Client: Which surface of the target does this minibinder cover? The target is arsenate reductase from unclassified Xanthomonadales.

Target sequence: MRANDQPPVEMFGLEHCDTCKKARKWLATAGIAVRFSDYRQQPIAGEQLKAWGTELGWEALVNRSGTTWRNLLPQRQHPGTAAEYVLLVRENPSLLRRPILLVDGKVTLGFSHGLYEKLFA

Starting binder: QNQEEEDEEEFRALIRLLIRLLIALRQAKNNGNPRMAAKLKKEIRAIIRRIREVMRRMRRRKQ

Structure prediction before any mutation:
């Protein structure tokens, strides 16, 4: 692989999220260019969210353990379709696990030093 | 999928959600749970507003 043939690295997250900031700093220190998109300001396309939900499972993609989820009406806690999950995430961006890193078509959720060290080894 | 198909899917999801919320509202009233009924009414109004917004987008696209 030539030095200039690296696949593009995209990251979706929230600009002021500490975990996203740590991931971006790690990439910068490693010399890896990344396109960052704040999905509260630039919502992720519904088709992309559905693809990730299908590939990863909605339980992996959607954070069900926080206050935002617990405060939902019970009728919103059992989405019946992928489209309803998309509605929920767009209404409540904090429900989406972050950062979402996309490298050469592969999706990685979350950040840790070990995770990224293995991903870019 | 193009934007038209996404709007149609959003519309159908909102309609199905609205039906579930209306059923839940009827149940809350029957069970004498005014706090839940109030929460459901607020959610229902928000969902109806979103349905109107999606319908406006879809009508504009046809013109």
């Amino acid at each position: 692989m030539r030095a200039n043939d690296q696949p593009p690295v995209e990251m979706f997250g929230l600009e002021h999220c500490d975990t996203c900031k740590k991931a971006r700093k790690w990439l910068a220190t490693a010399g890896i260019a990344v396109r960052f998109s704040d999905y509260r300001q630039q919502p992720i396309a519904g088709e992309q969210l559905k693809a990730w939900g299908t590939e990863l499972g909605w339980e992996a993609l959607v954070n069900r353990s926080g206050t935002t989820w617990r405060n939902l009406l019970p009728q919103r806690q059992h989405p019946g379709t992928a489209a309803e999950y998309v509605l929920l995430v767009r209404e409540n961006p904090s429900l989406l696990r972050r950062p979402i890193l996309l490298v050469d078509g592969k999706v990685t959720l979350g950040f840790s030093h070990g995770l990224y060290e293995k991903l870019f080894a | 999928q193009n934007q038209e198909e996404e709007d149609e899917e959003e519309f159908r999801a909102l309609i199905r959600l609205l039906i579930r919320l209306l059923i839940a509202l009827r149940q809350a009233k029957n069970n004498g749970n005014p706090r839940m009924a109030a929460k459901l009414k607020k959610e229902i109004r928000a969902i109806i507003r979103r349905i109107r917004e999606v319908m406006r987008r879809m009508r504009r696209r046809k013109q």

Consultant: The binder's two helices cover a mostly helical patch, where the target's Leu73, Ala83 and Leu87 lie among polar and charged residues, including Gln75, Arg76, Glu84 and Glu91. All structures and binding changes here are computed, not measured.

Client: The first trial makes Glu6→Asp and Leu17→Phe in the binder's first helix, and Met36→Thr in its second. On the target, Glu6 hydrogen-bonds to Gly46's backbone, Leu17 rests against Arg76, and Met36 grazes Leu73. Does the grip weaken or strengthen?

Consultant: Neither, the predicted grip is essentially unchanged. Phe17 reaches target Arg76, Glu84, Leu87 and Leu88, while Asp6 and Thr36 have no steady partner. Losses elsewhere, including binder Arg20's hydrogen bond, may offset the ring's wider reach. The start remains the current lead.

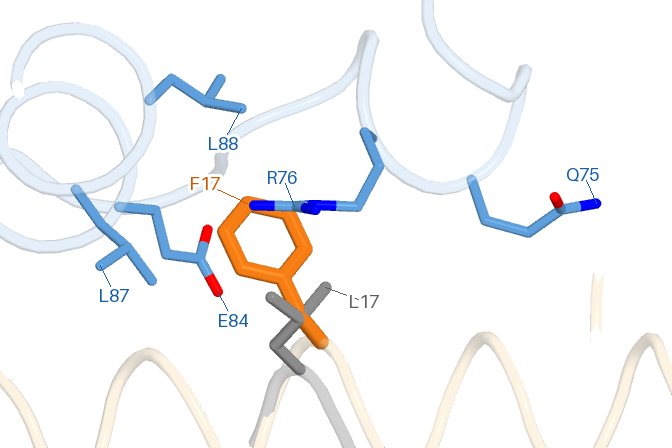
Leu17→Phe near target Arg76, Glu84, Leu87 and Leu88, with the old side chain gray, the new one orange and target residues blue. Here and below, any dashes link polar atoms that lie close in one sampled model; the discussion ignores those that don't recur across predictions.

Client: Predict the consequence of Leu17→Lys, Arg20→Leu and Glu43→Trp. Leu17 touches target Arg76, and Arg20 bonds to target Glu84 and Gln75's backbone. In the second helix, Glu43 meets target Leu73 and pairs with Arg76.

Consultant: Probably far weaker engagement, with no reliable bound arrangement. Removing salt bridges while placing a positive lysine beside target Arg76 is a plausible cause.

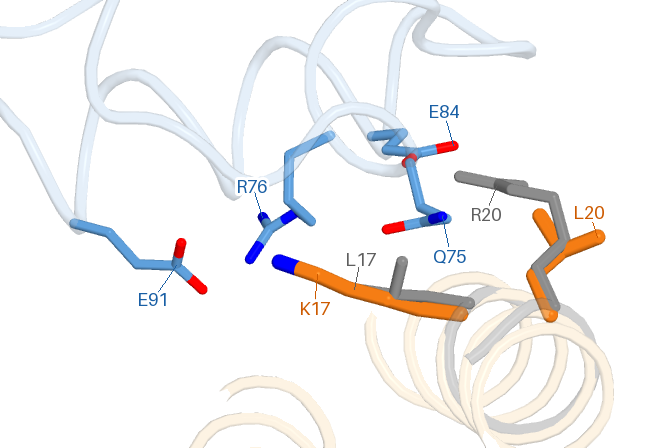
Arg20→Leu and Leu17→Lys, overlaid on the earlier pose near target Gln75, Arg76 and Glu84.

Client: How does binding shift with Leu17→Ile, Leu40→Ile and Ala46→Tyr? The leucines touch target Arg76 and Leu73 respectively, and Ala46, in the second helix, has no steady partner.

Consultant: It shifts upward in the prediction. Both isoleucines keep those contacts, Ile17 adds target Glu84, and Tyr46 lies against target Glu91 and hydrogen-bonds to it. Tyrosine may span a gap that alanine cannot, though its contribution isn't isolated. All three mutations carry forward in the current lead.

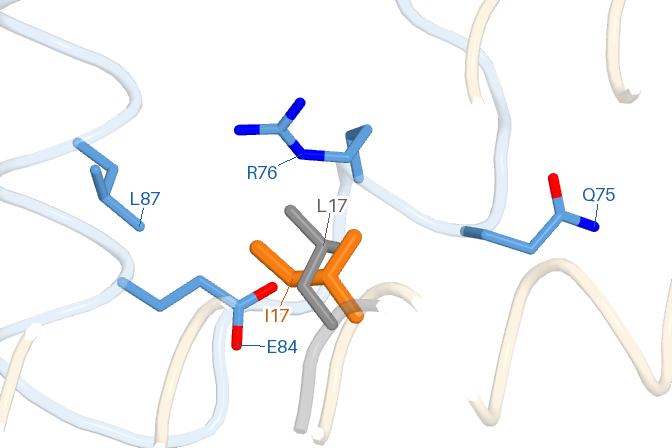
Leu17→Ile near target Gln75, Arg76, Glu84 and Leu87.

Client: Is Arg16→His with Ile17→Lys deleterious? Arg16 only brushes target Thr81, while Ile17 sits against target Arg76 and Glu84.

Consultant: Yes, it is predicted to be severely deleterious, and no convincing complex emerges. Lysine again lands near target Arg76, so I suspect charge suits position 17 poorly, though His16 may contribute.

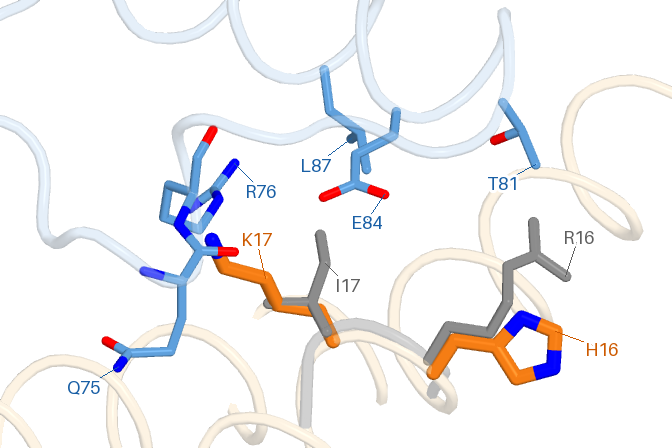
Ile17→Lys and Arg16→His, overlaid on the earlier pose near target Arg76, Thr81 and Glu84.

Client: Is binding impaired by Ala24→Ser, Glu43→Leu and Arg50→Met? On the target, Ala24 touches Gln75, Glu43 meets Leu73 and pairs with Arg76, and Arg50 pairs with Glu91.

Consultant: Yes, predicted binding is badly impaired, and the binder's placement is uncertain. Leucine and methionine cannot form the second helix's salt bridges, and losing these together may be too costly.

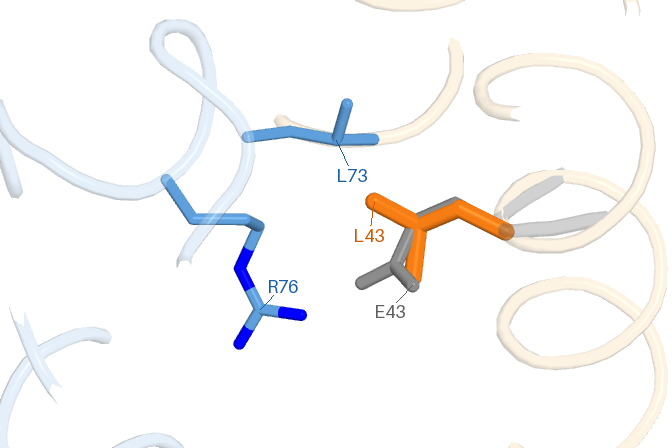
Glu43→Leu, overlaid on the earlier pose near target Leu73 and Arg76.

Client: Do Glu9→Asp, Ala24→His and Glu43→Asp weaken or strengthen the grip? Glu9 forms a salt bridge with target Lys50, and the others have the contacts just described.

Consultant: They greatly weaken the modelled grip. Asp9 keeps its bridge and His24 hydrogen-bonds to target Gln75, but Asp43 loses target Arg76, and binder Glu10 leaves target Leu87. Aspartate, a carbon shorter than glutamate, may lack the reach needed at position 43.

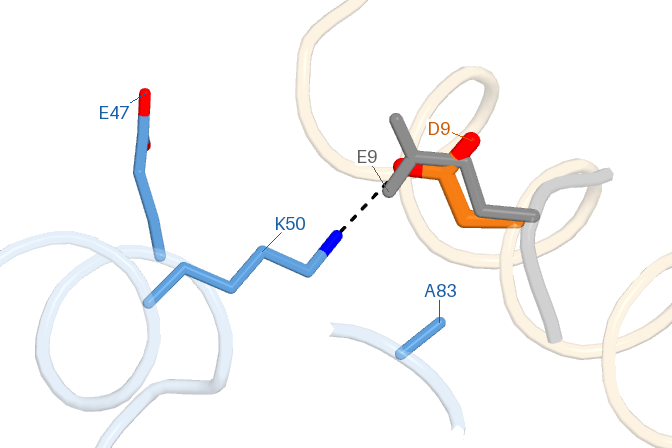
Glu9→Asp near target Glu47, Lys50 and Ala83.

Client: Predict the effect of Gln1→Val, Leu14→Lys and Arg20→Pro. Gln1 has no steady partner in the current lead, Leu14 meets target Leu87, and Arg20 holds target Gln75 and Glu84.

Consultant: Probably much weaker engagement. Val1 stays free and Lys14 puts a charge near nonpolar target Leu87. Pro20 touches target Gln75 without arginine's polar bonds, and binder Arg50 loses its bridge. Proline may also distort the helix.

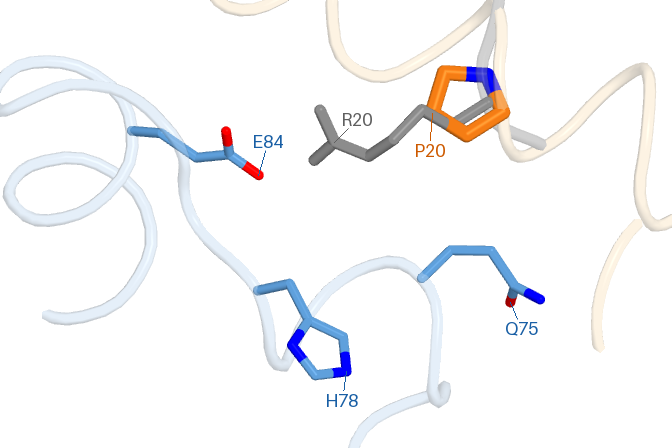
Arg20→Pro near target Gln75, His78 and Glu84.

Client: How does binding shift, if at all, with Arg16→Ala and Glu43→His? Arg16 skims target Thr81, and Glu43 touches target Leu73 while bridging to Arg76.

Consultant: Computed binding shifts upward, making this the current lead. Ala16 makes no steady contact, while His43 nestles against target Leu73 and Arg76 and hydrogen-bonds to the latter. A ring offering both packing and polarity may suit this mixed site, although alanine could also help by stabilizing the first helix.

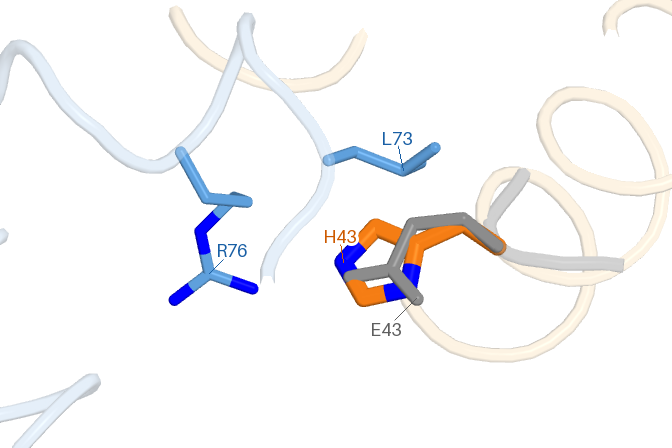
Glu43→His near target Leu73 and Arg76.

Client: Are Ile17→Thr and Arg20→Lys deleterious? Ile17 lies against target Arg76 and Glu84, and Arg20 bonds to target Gln75 and Glu84.

Consultant: Yes, strongly so in the prediction. Thr17 keeps only target Arg76. Lys20 retains the salt bridge, but its hydrogen bond goes to the backbone of target His78. Binder Leu21 loses its contact and Tyr46 its hydrogen bond, suggesting that similar shape and charge aren't enough to preserve the fit.

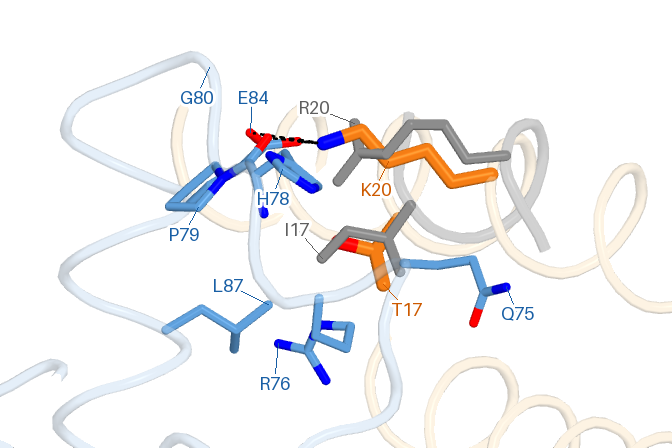
Arg20→Lys and Ile17→Thr near target Gln75, Arg76, His78 and Glu84.

Client: Is binding impaired by Glu9→Gln, Leu14→Gln and Arg20→Phe? On the target, Glu9 pairs with Lys50 close to Glu47, Leu14 covers Leu87, and Arg20 holds Gln75 and Glu84.

Consultant: Yes, expected binding falls sharply. Gln9 hydrogen-bonds to target Lys50, Gln14 still meets Leu87, and Phe20 merely leans on Gln75. Binder Tyr46 and Arg50 also lose their bonds to target Glu91. The lost charge pairing probably contributes.

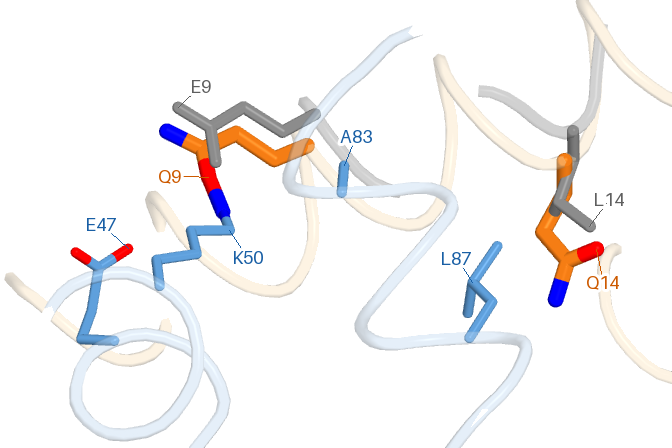
Glu9→Gln and Leu14→Gln near target Glu47, Lys50 and Leu87.

Client: Do Glu6→Asn, Lys42→Ala and Lys62→Ala loosen or tighten the grip? Glu6 hydrogen-bonds to target Glu47's backbone, near its like charge. Neither lysine has a steady partner.

Consultant: Neither, the modelled grip is about the same, so the current lead stays. Asn6 hydrogen-bonds to target Glu47 and Lys50, and the alanines remain off the interface. The contacts don't explain why removing the repulsion brings no gain.

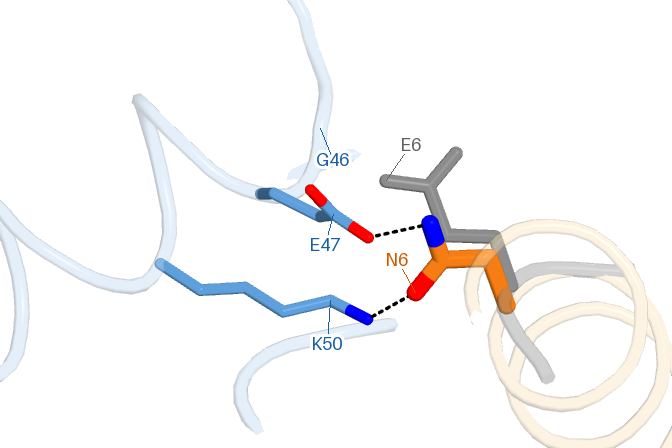
Glu6→Asn near target Gly46, Glu47 and Lys50.

Client: Predict the consequence of Glu9→Thr, Glu10→Asp and Ala24→Arg. The old residues meet target Lys50, Leu87 and Gln75 respectively.

Consultant: Probably far weaker engagement. Asp10 and Arg24 keep those partners, but Thr9 scarcely reaches target Lys50 and Ala83. Losing that salt bridge and binder Tyr46's hydrogen bond may outweigh a new bridge from binder Glu6 to target Arg90.

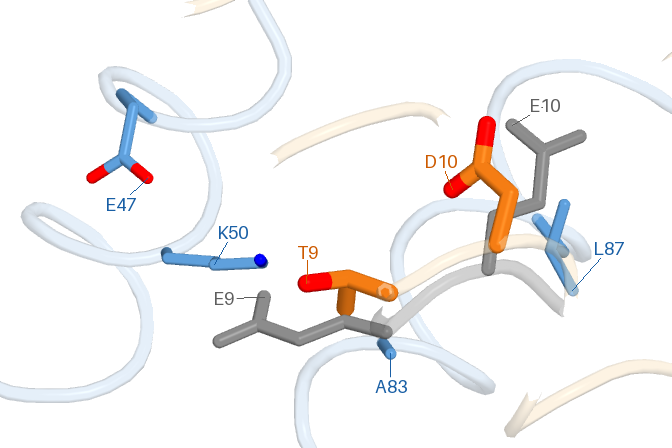
Glu9→Thr and Glu10→Asp near target Lys50, Ala83 and Leu87.

Client: How does binding shift with Glu10→Leu and Ile17→Glu? Glu10 lies along target Leu87, and Ile17 against target Arg76 and Glu84.

Consultant: It is predicted to shift steeply downward, leaving no trustworthy pose to inspect. Glutamate at 17 could repel target Glu84 and sacrifice nonpolar packing, but Leu10 may share the blame.

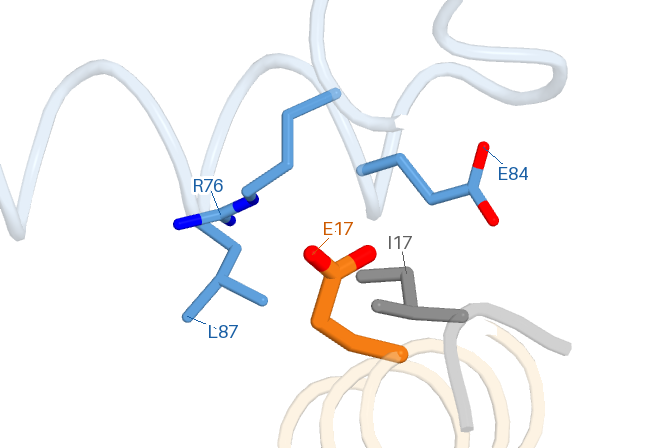
Ile17→Glu, overlaid on the earlier pose near target Arg76, Glu84 and Leu87.

Client: Is the trial with Glu10→Phe, Ala13→Tyr and Tyr46→Lys deleterious? Glu10 touches target Leu87, Ala13 sits against target Ala83, and Tyr46 bonds to target Glu91.

Consultant: Yes, the computed loss is large, and the binder finds no dependable placement. The aromatic rings may crowd the first helix's close approach, while the second helix gives up tyrosine's contact.

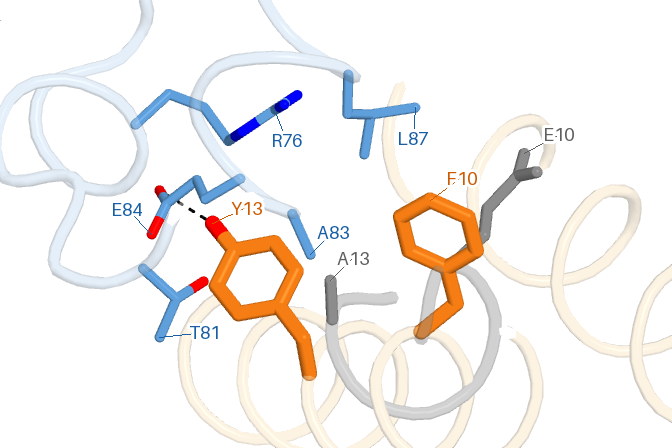
Ala13→Tyr and Glu10→Phe, overlaid on the earlier pose near target Ala83, Glu84 and Leu87.

Client: Is binding impaired by Glu6→Arg, Ala13→Thr and Arg50→Tyr? Their present target partners are Glu47, Ala83 and Glu91 respectively.

Consultant: No, predicted binding is preserved, and the current lead is unchanged. Arg6 pairs with target Glu47, Thr13 touches target Ala83 and Glu84, and Tyr50 rests on target Glu91 without a salt bridge. Gains and losses may cancel.

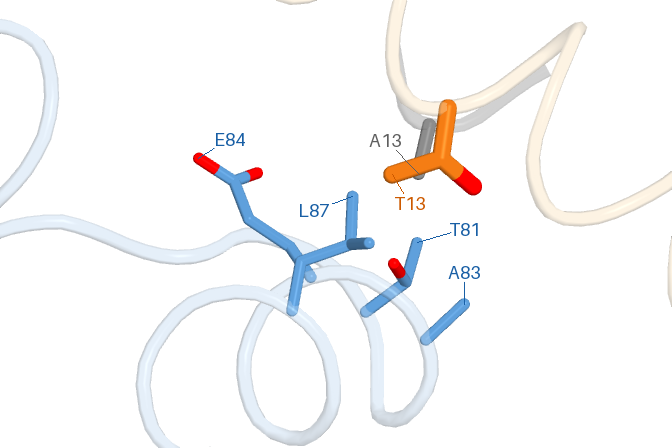
Ala13→Thr near target Thr81, Ala83, Glu84 and Leu87.

Client: Do Glu6→Asn, Ala24→Gly and Arg50→Gln weaken or strengthen the grip? On the target, Glu6 contacts Glu47, Ala24 touches Gln75, and Arg50 bridges to Glu91.

Consultant: They strengthen the predicted grip, and this becomes the current lead. Asn6 hydrogen-bonds to target Glu47 and Lys50, Gly24 hardly meets target Gln75, and Gln50 has no steady partner. Binder Ile40 regains contact with target Leu73. Since Asn6 also appears in a neutral trial, the combination may let the helices settle better, but the contacts leave the cause open.

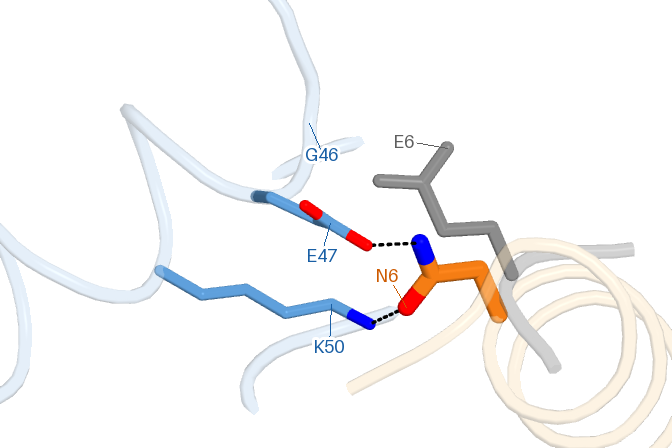
Glu6→Asn near target Gly46, Glu47 and Lys50.

Client: Predict the effect of Arg20→Asn, Gly24→Tyr and Ile40→Ser. Arg20 holds target Gln75 and Glu84, Gly24 grazes Gln75, and Ile40 covers target Leu73.

Consultant: Probably much weaker engagement. Tyr24 leans on target Gln75, but Asn20 and Ser40 make only glancing contact, and binder Tyr46 loses its hydrogen bond. The shorter side chains likely cannot replace arginine's bonds or isoleucine's packing.

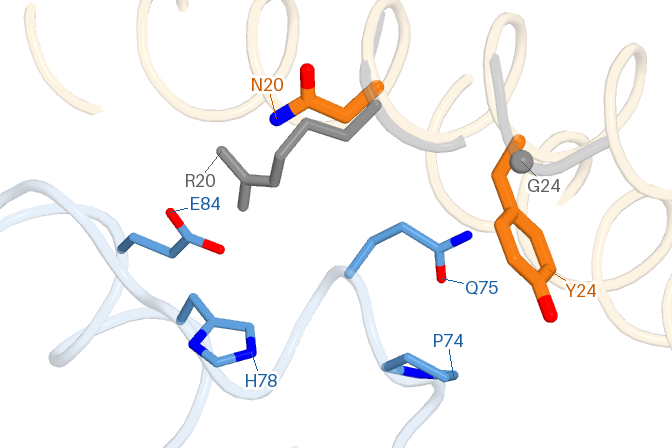
Arg20→Asn and Gly24→Tyr near target Pro74, Gln75, His78 and Glu84.

Client: Which design is best overall?

Consultant: The current lead, carrying Glu6→Asn, Arg16→Ala, Leu17→Ile, Ala24→Gly, Leu40→Ile, Glu43→His, Ala46→Tyr and Arg50→Gln. It is predicted to bind far better than the start, with a confidently modelled interface.

Final binder: QNQEENDEEEFRALIAILIRLLIGLRQAKNNGNPRMAAKIKKHIRYIIRQIREVMRRMRRRKQ

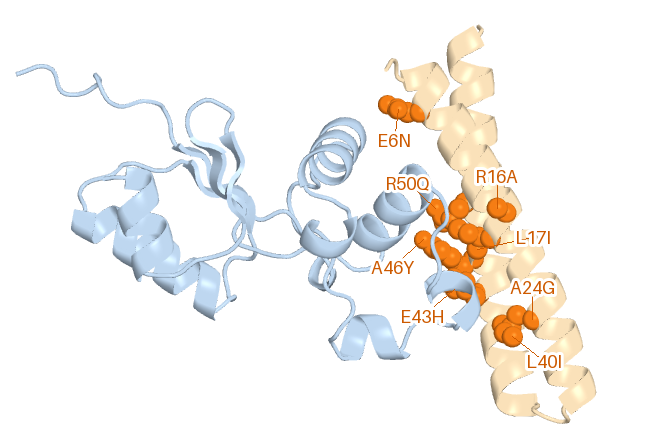
The final complex, with the target pale blue, the binder pale orange and side chains that differ from the start as orange spheres.

Client: What does this target want from a binder?

Consultant: The mutations come in groups, so each preference is an inference. On the first helix, the predictions favor a nonpolar residue such as Ile17 against target Arg76 and Glu84, and Arg20 linking target Glu84 to Gln75's backbone. They also favor a small residue at 13 over target Ala83, Leu14 on target Leu87, and Glu9 and Glu10 paired with target Lys50 and Arg90.

On the second helix, they favor nonpolar Ile40 on target Leu73, and rings that both pack and hydrogen-bond: His43 at target Arg76 and Tyr46 at target Glu91. Binder positions 6 and 50 accept more variety. The predictions argue against charge or polarity at 14 and 17, replacing Arg20, shortening the glutamates at 9 and 10, a bulky ring at 13, and anything larger than alanine at 24.